Mutating a nanobody against a predicted metal-binding protein from Bacillota

Target, a predicted metal-binding protein from Bacillota: MKNIAILTCLKANDVCTGASCLDAFYNKKGFFTQYTNDDTKLVAFWTCNGCDEVLLNNQEGLLEKLERILSVKTDIVHVGICTEIIDEQTHKKVLCPKIQEIVDFLQKNNIKVVFGTHK

Starting nanobody, numbered sequentially along its chain: QVQLQESGGGLVQPGGSLRLSCAASGFTSNAGILSWVRQAPGEGREWVSSILTKLDSTYYADSVKGRFTIARDNVKNTLYLLMDSLKSDDTAVYYCAKKELPGPGSDFESYWGQGTQVTVSS

In silico complex, binder last:
């Protein structure tokens, strides 16, 4: 049994319902094909608490999210492509700084991070 | 019964230092979020600092970062706030709080102390 969570960008909620990420998870498509022969459980579908392009984050609330991710014994977090932004100087896609902070926390806690869901 | 009791507040000059303590007892778990929250006269509460107890990961409000240090002693079940370079804006009642998650499907349970007064005045 692998406990899987999906992490997406709060800003993307303006237009995103999560349907493609959920479809890929349940049908083992995209980056979830690696689990074809595994039992998997979706334990969380979550976001950051905001960045400079939305209202400033609620740090207390983020700490509650982090504690809950640990408490549900998450094994692997898939990070949605919606968390990427364009670096103005290099014109390359890079991870949103707020999402990078979460990824650093997850990796420090031996939770595997996979960058991708349906794509 | 869960109890939190703060101590160490007092009157201090600007630029001075204080160490706040929070004695904790009656908890069923060592896991959770330990926090300091302050409230100045006539204002709402302001989050100051937290530590996630499973990881000893520490977090600070921008207003205190670099000046305050949160720490804990697991043997004594005590949470500390080391406050350096104190300013008049730090004048407030400081509360110790713990949030626990009893199980993965439960709500967070919050516990608060009674507070200790910190006054920064020349």

All structures and outcomes described here came from computation, and no affinity was measured.

1. The first design carried p.Phe108Tyr, adding a hydroxyl to an aromatic ring in the binder's CDR3. The starting nanobody had no reliable placement on the target, so the partners of its Phe108 were unknown. Predicted affinity fell. The mutant could not be placed reliably either, which left the loss unexplained, and the start remained the running best.

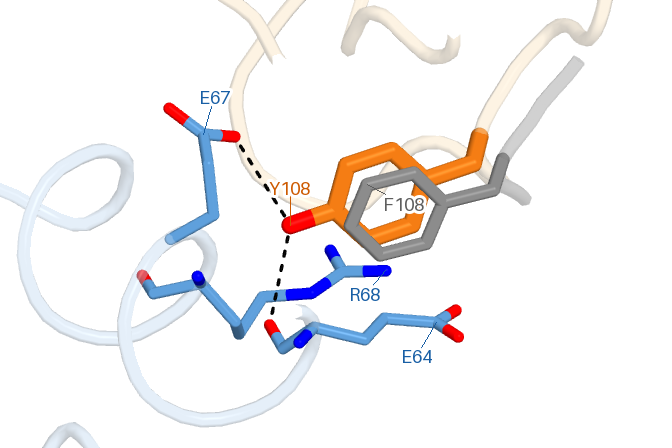
The p.Phe108Tyr site, with the old side chain in gray, the new one in orange, and target Glu64, Glu67 and Arg68 in blue. The close-ups each come from a single predicted structure, whose polar contacts are dashed; the text follows the consensus of the predictions, so the two can differ.

2. In p.Tyr59Ile + p.Leu101Gln, CDR2 lost an aromatic ring and a CDR3 leucine became polar. Neither original residue had assignable contacts. The pair lowered predicted affinity and was dropped. With the binding mode uncertain, no structural reason could be given.

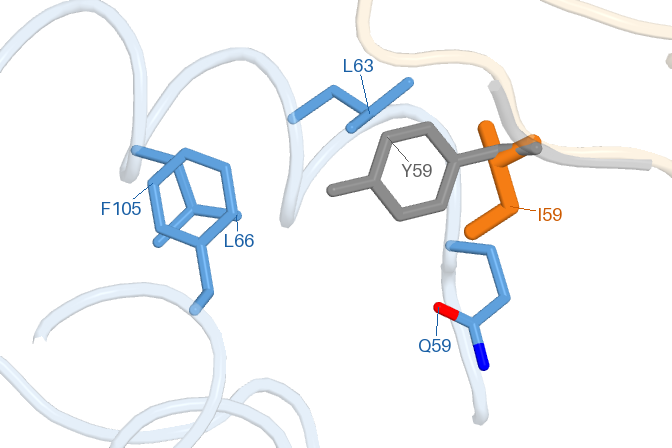
The p.Tyr59Ile site with target Gln59, Leu63, Leu66 and Phe105.

3. The mutations p.Leu52Tyr + p.Lys54Tyr + p.Pro104Ala + p.Ser106Gly put two tyrosines into CDR2 and more flexible residues into CDR3, all at positions without known partners. Predicted affinity fell below that of the start, which was retained. No trustworthy complex emerged to show why.

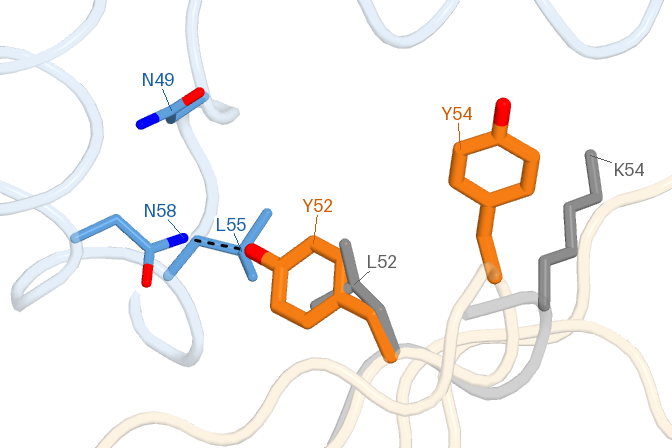
The p.Leu52Tyr + p.Lys54Tyr sites with target Asn49, Leu55 and Asn58, the old binder superimposed on the new pose.

4. A charge in CDR3 was reversed by p.Asp107Lys, at an aspartate whose contacts were undetermined. The result was a fall in predicted affinity, and the aspartate stayed. Positive charge may have been unwelcome here, although the model was too uncertain to support that inference with contacts.

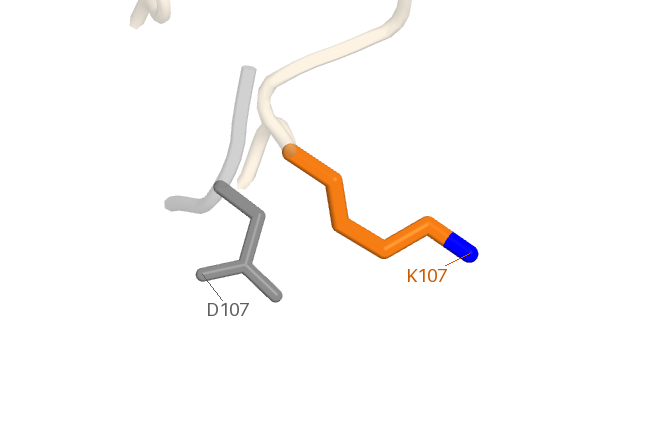
The p.Asp107Lys site, with the old binder superimposed on the new pose and no target residue near enough to draw.

5. With p.Gly103Thr, a branched side chain replaced a CDR3 glycine that had no established partner. Predicted affinity was essentially unchanged. The nanobody's position on the target remained unresolved, and the start continued as the running best.

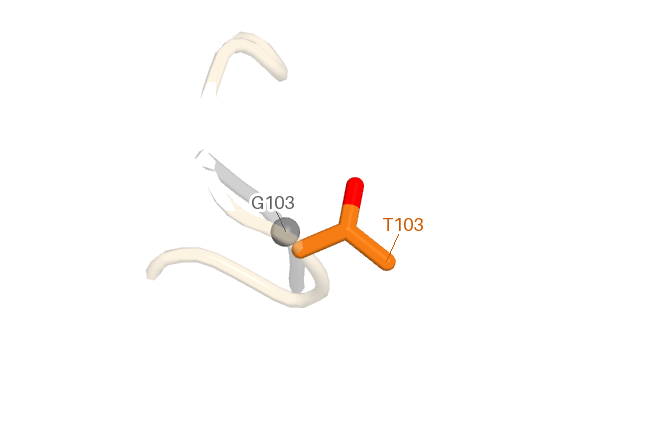
The p.Gly103Thr site, with no target residue near enough to draw.

6. The design p.Gly32Asn + p.Asp107Glu added an amide to CDR1 and lengthened an acidic side chain in CDR3. Neither old residue had defined contacts. Predicted affinity rose, and this became the running best. In a complex that could now be modelled with confidence, binder Asn32 lay against target Glu67 and hydrogen-bonded to it, while binder Glu107 formed a salt bridge with target Arg68. Glutamate's extra reach may have helped, but the two mutations' contributions could not be separated.

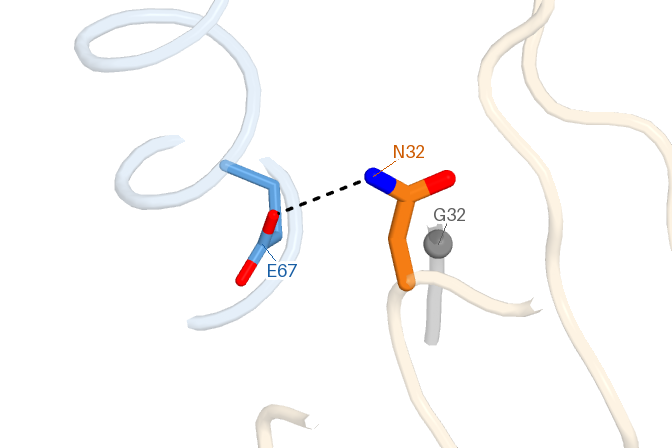
The p.Gly32Asn site with target Glu67.

7. Next came p.Leu55Pro + p.Lys99Ile + p.Pro104Ile + p.Ser106Met. In the binder's CDR2, Leu55 had grazed target Lys108 and Asn109. In its CDR3, Lys99 had formed salt bridges with target Glu60 and Glu64, Pro104 had rested on target Ser71, and the Ser106 backbone had hydrogen-bonded to target Arg68. Predicted affinity fell sharply, and the set was discarded. The nanobody no longer had a credible placement. Removing the positive partner of two glutamates was a plausible cause, though moving prolines could also have reshaped the loops.

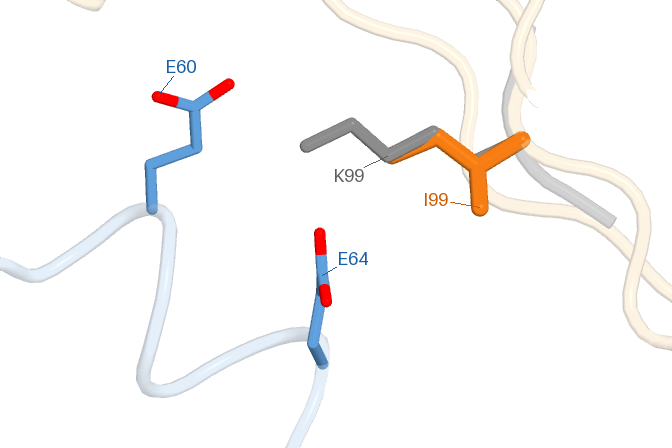
The p.Lys99Ile site with target Glu60 and Glu64, the variant superimposed on the earlier design's pose.

8. The design p.Thr53Leu + p.Lys54Gln + p.Leu55Ala + p.Gly105Tyr altered three CDR2 residues and one in CDR3. Binder Thr53 and Gly105 had lacked persistent contacts, Lys54 had brushed target Leu70 and Asn109, and Leu55 had brushed target Lys108 and Asn109. A large rise in predicted affinity made this the running best. Binder Gln54, Ala55 and Tyr105 now packed against target Leu70, Phe105 and Val72, respectively, while binder Leu53 found no steady partner. Binder Pro104 gained a backbone hydrogen bond to target Arg68 and contact with target Val72, and binder Ala31 took over from Asn32 in packing against target Glu67. Target Arg68 lost its salt bridge to binder Glu107 and its packing with binder Phe108. Better coverage of nonpolar surface probably outweighed these losses, though no single mutation could be credited.

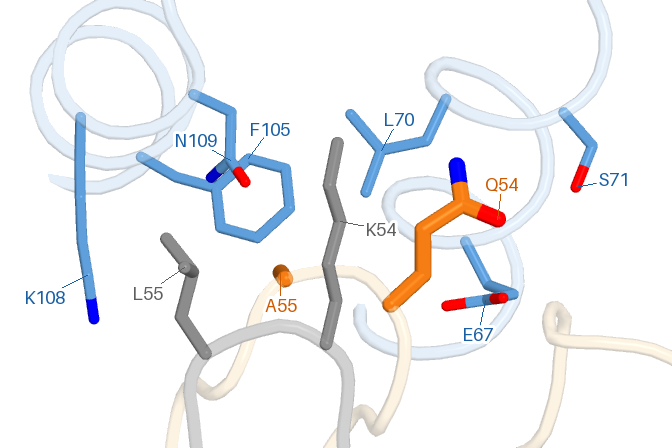
The p.Lys54Gln + p.Leu55Ala sites with target Glu67, Leu70, Ser71, Phe105, Lys108 and Asn109.

9. The mutation p.Tyr105His put a smaller ring in place of the CDR3 tyrosine that had lain against target Val72. Predicted affinity held about level, and the running best kept tyrosine. Histidine only skimmed target Arg68 and Val72, suggesting that close packing by this side chain was not essential.

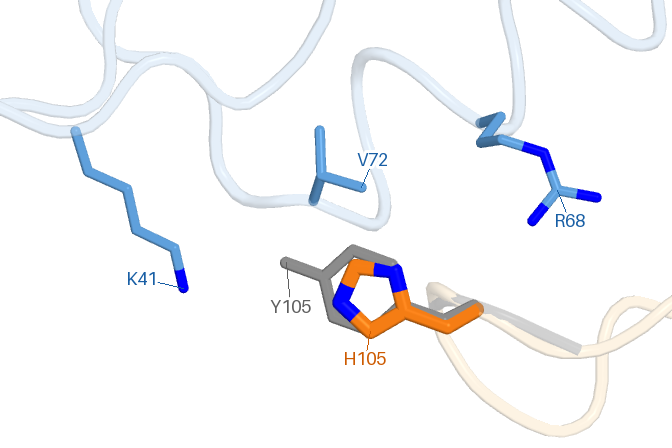
The p.Tyr105His site with target Lys41, Arg68 and Val72.

10. Two side chains were shortened in p.Leu52Val + p.Phe108Thr. Leu52 in CDR2 had contacted target Leu63 and Phe105, and Phe108 in CDR3 had lain across target Glu64 and Glu67. Predicted affinity fell steeply, so neither mutation was kept. Binder Val52 reached target Leu63 but not Phe105, and binder Thr108 hydrogen-bonded to target Glu64 and Arg68 while packing only against Glu64. Binder Asn32 replaced Ala31 against target Glu67, adding a hydrogen bond, and binder Lys99 stopped packing against target Glu64. The new polar contacts apparently could not repay the lost nonpolar burial.

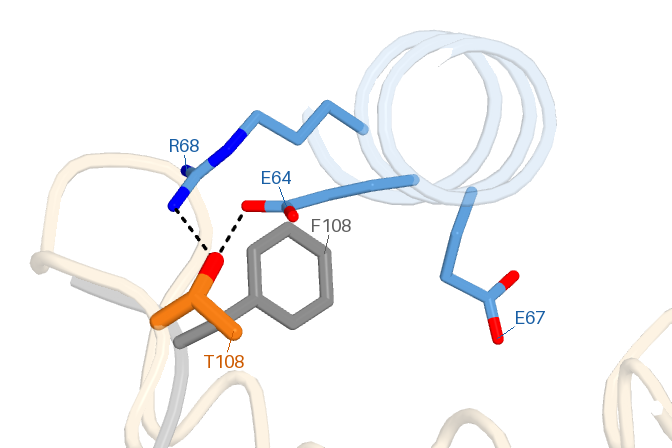
The p.Phe108Thr site with target Glu64, Glu67 and Arg68.

11. All three CDRs changed in p.Ile33Leu + p.Tyr59Arg + p.Leu101Ile + p.Tyr105Leu. Binder Ile33 had touched target Leu63, Glu64 and Glu67, while binder Tyr59, Leu101 and Tyr105 had met target Leu63, Arg68 and Val72, respectively. There was a large fall in predicted affinity, and the running best stood. No dependable binding mode remained. Altered branching or a charge beside target Leu63 might have spoiled the fit, but the cause could not be isolated.

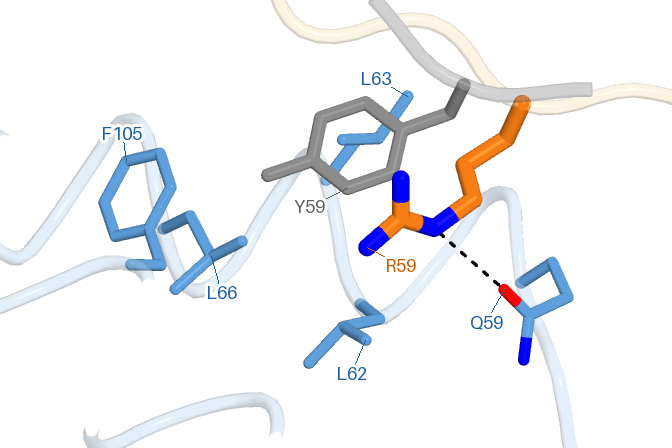
The p.Tyr59Arg site with target Gln59, Leu62, Leu63, Leu66 and Phe105.

12. In p.Ala55Arg, a long, charged side chain replaced the CDR2 methyl group that had sat against target Phe105. Predicted affinity fell, and alanine was retained. The arginine lay against target Leu70 instead, while binder Gln54 lost its packing there and binder Ala31 lost its contact with target Glu67. Arginine seemed too large for alanine's place and may have displaced its neighbour.

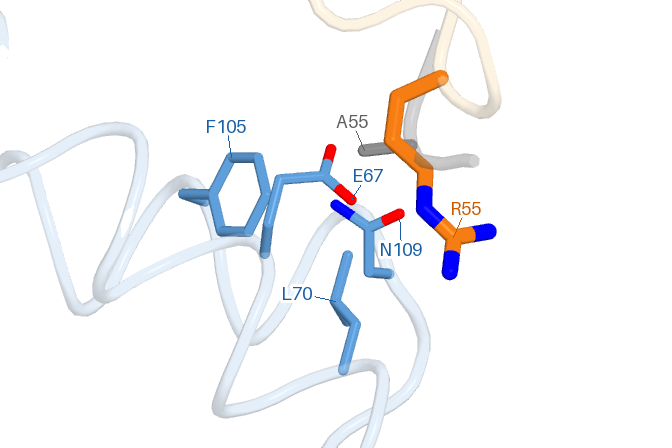
The p.Ala55Arg site with target Glu67, Leu70, Phe105 and Asn109.

13. The pair p.Leu52Lys + p.Tyr59Met changed two CDR2 residues that had shared target Leu63, with binder Leu52 also reaching target Phe105. Predicted affinity fell far below that of the running best, which stayed in place. The complex could no longer be modelled reliably. The cost of burying lysine's charge on a hydrophobic patch was a likely reason, although losing the tyrosine ring may have contributed.

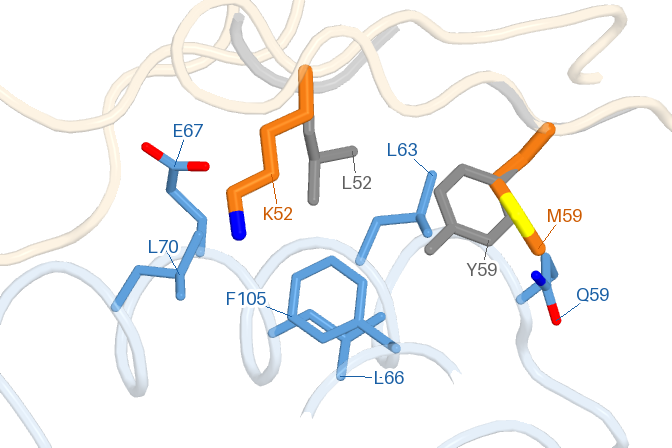
The p.Leu52Lys + p.Tyr59Met sites with target Gln59, Leu63, Leu66, Glu67, Leu70 and Phe105, the variant superimposed on the earlier design's pose.

14. This design carried p.Tyr59Arg alone, replacing the CDR2 ring that had rested on target Leu63. A fall in predicted affinity followed, and tyrosine stayed. Arginine still contacted target Leu63, and binder Gln54 even gained hydrogen bonds to target Glu67 and Ser71, so the contacts did not explain the loss. An aromatic face may simply have covered the leucine better than a flexible, charged chain.

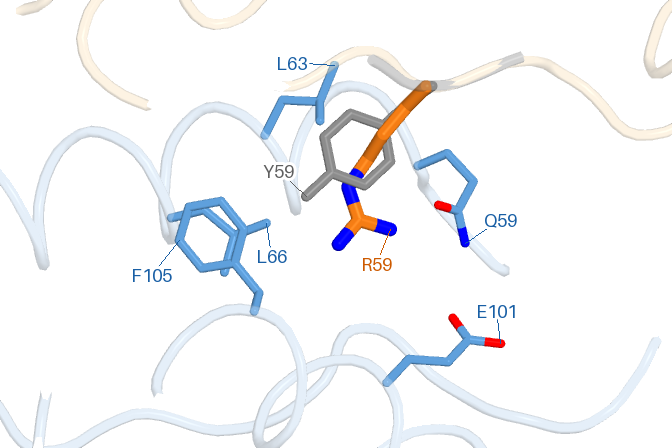
The p.Tyr59Arg site with target Gln59, Leu63, Leu66, Glu101 and Phe105.

15. The mutation p.Asn32Gly returned a CDR1 position to its starting residue. In the running best, the asparagine had made light contact with target Glu67. Predicted affinity rose, and the reversion was carried forward. The backbone of binder Gly32 hydrogen-bonded to target Glu67, and binder Gln54 gained bonds to that glutamate involving the backbone of each. Binder Leu52 also reached target Leu66, although binder Ala31 lost its packing against target Glu67. Removing the side chain probably let the loops settle closer, and suggested that any benefit of asparagine in design 6 had depended on its surroundings.

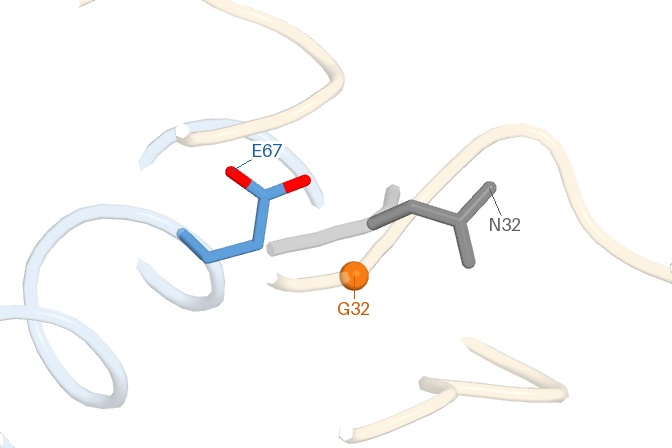
The p.Asn32Gly site with target Glu67.

16. Four side chains grew in p.Ser50Ile + p.Ala55Arg + p.Gly103Glu + p.Ser106His. In CDR2, Ser50 had grazed target Leu63 and Ala55 had rested on target Phe105. In CDR3, Gly103 had brushed target Arg68, to which the Ser106 backbone was hydrogen-bonded. Predicted affinity fell heavily, and all four were dropped. Binder Ile50 met target Glu60 and Leu63, and binder Arg55 lay on target Leu70 and bonded to target Asn109. Binder His106 kept the backbone bond, while Glu103 had no lasting partner. Binder Ile33 lost target Leu63, binder Leu52 traded target Leu66 for Glu67, and binder Gln54 lost its bond to that glutamate's backbone. The combined bulk probably disturbed an already close fit.

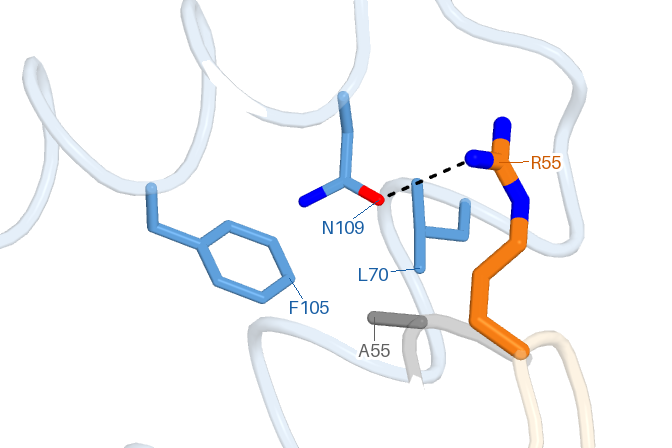
The p.Ala55Arg site with target Leu70, Phe105 and Asn109.

17. The design p.Ile33Asn + p.Leu52Phe + p.Ala55Ile + p.Tyr105Trp made a CDR1 residue polar and enlarged three in CDR2 and CDR3. Binder Ile33 had contacted target Leu63 and Glu64, and binder Leu52 had contacted target Leu63, Leu66 and Phe105. Binder Ala55 and Tyr105 had met target Phe105 and Val72, respectively. The fall in predicted affinity was large, leaving the running best unchanged. No convincing placement survived, so crowding and the loss of isoleucine's packing were only possible explanations.

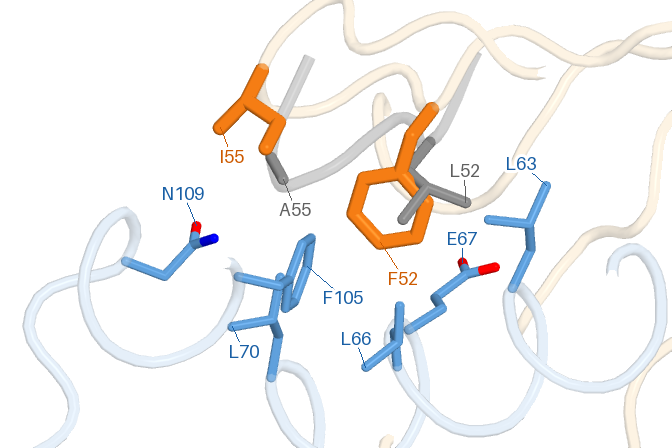
The p.Leu52Phe + p.Ala55Ile sites with target Leu63, Leu66, Glu67, Leu70, Phe105 and Asn109.

The best overall was design 15, which differed from the start by p.Thr53Leu + p.Lys54Gln + p.Leu55Ala + p.Gly105Tyr + p.Asp107Glu. Its interface was modelled with confidence, and its predicted affinity was far above that of the start.

Final sequence: QVQLQESGGGLVQPGGSLRLSCAASGFTSNAGILSWVRQAPGEGREWVSSILLQADSTYYADSVKGRFTIARDNVKNTLYLLMDSLKSDDTAVYYCAKKELPGPYSEFESYWGQGTQVTVSS

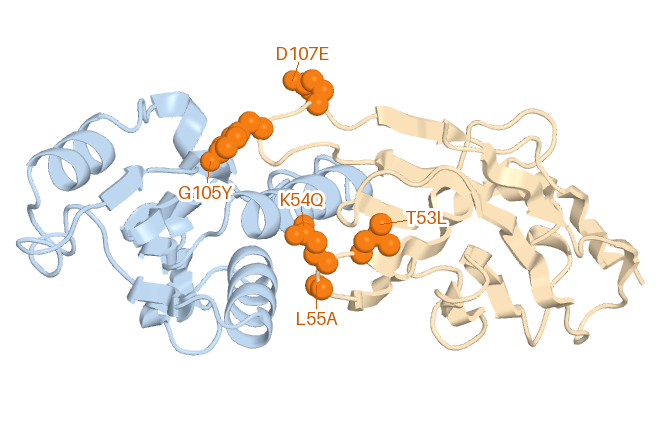
The whole final complex, with the target in pale blue, the binder in pale orange, and side chains that differ from the start as orange spheres.

The predictions favored a binder that fitted closely along the target's helical stretch from Gln59 to Val72 and reached nearby target Phe105. The hydrophobic patch of target Leu63, Leu66, Leu70 and Phe105 was best served by medium-sized aliphatic residues at binder positions 33 and 52, a small alanine at 55 and an aromatic ring at 59, with framework Trp47 covering target Gln59, Glu60 and Leu63. Around target Glu67, the favored arrangement had glycine at binder position 32 and a neutral, hydrogen-bonding glutamine at 54, which also reached target Leu70 and Ser71.

In CDR3, the predictions favored a positive Lys99 opposite target Glu64 and an aromatic Phe108 across target Glu64 and Glu67. Target Arg68 was held by binder Leu101 and the backbones of Pro104 and Ser106, while binder position 105, near target Val72, accepted tyrosine or histidine. Single mutations argued against arginine at binder positions 55 and 59 and, in the final setting, asparagine at 32. Combined mutations argued less directly against removing the binder's Lys99 charge or Phe108 ring, changing the size or polarity of its Leu52, or adding bulk where the loops already fitted.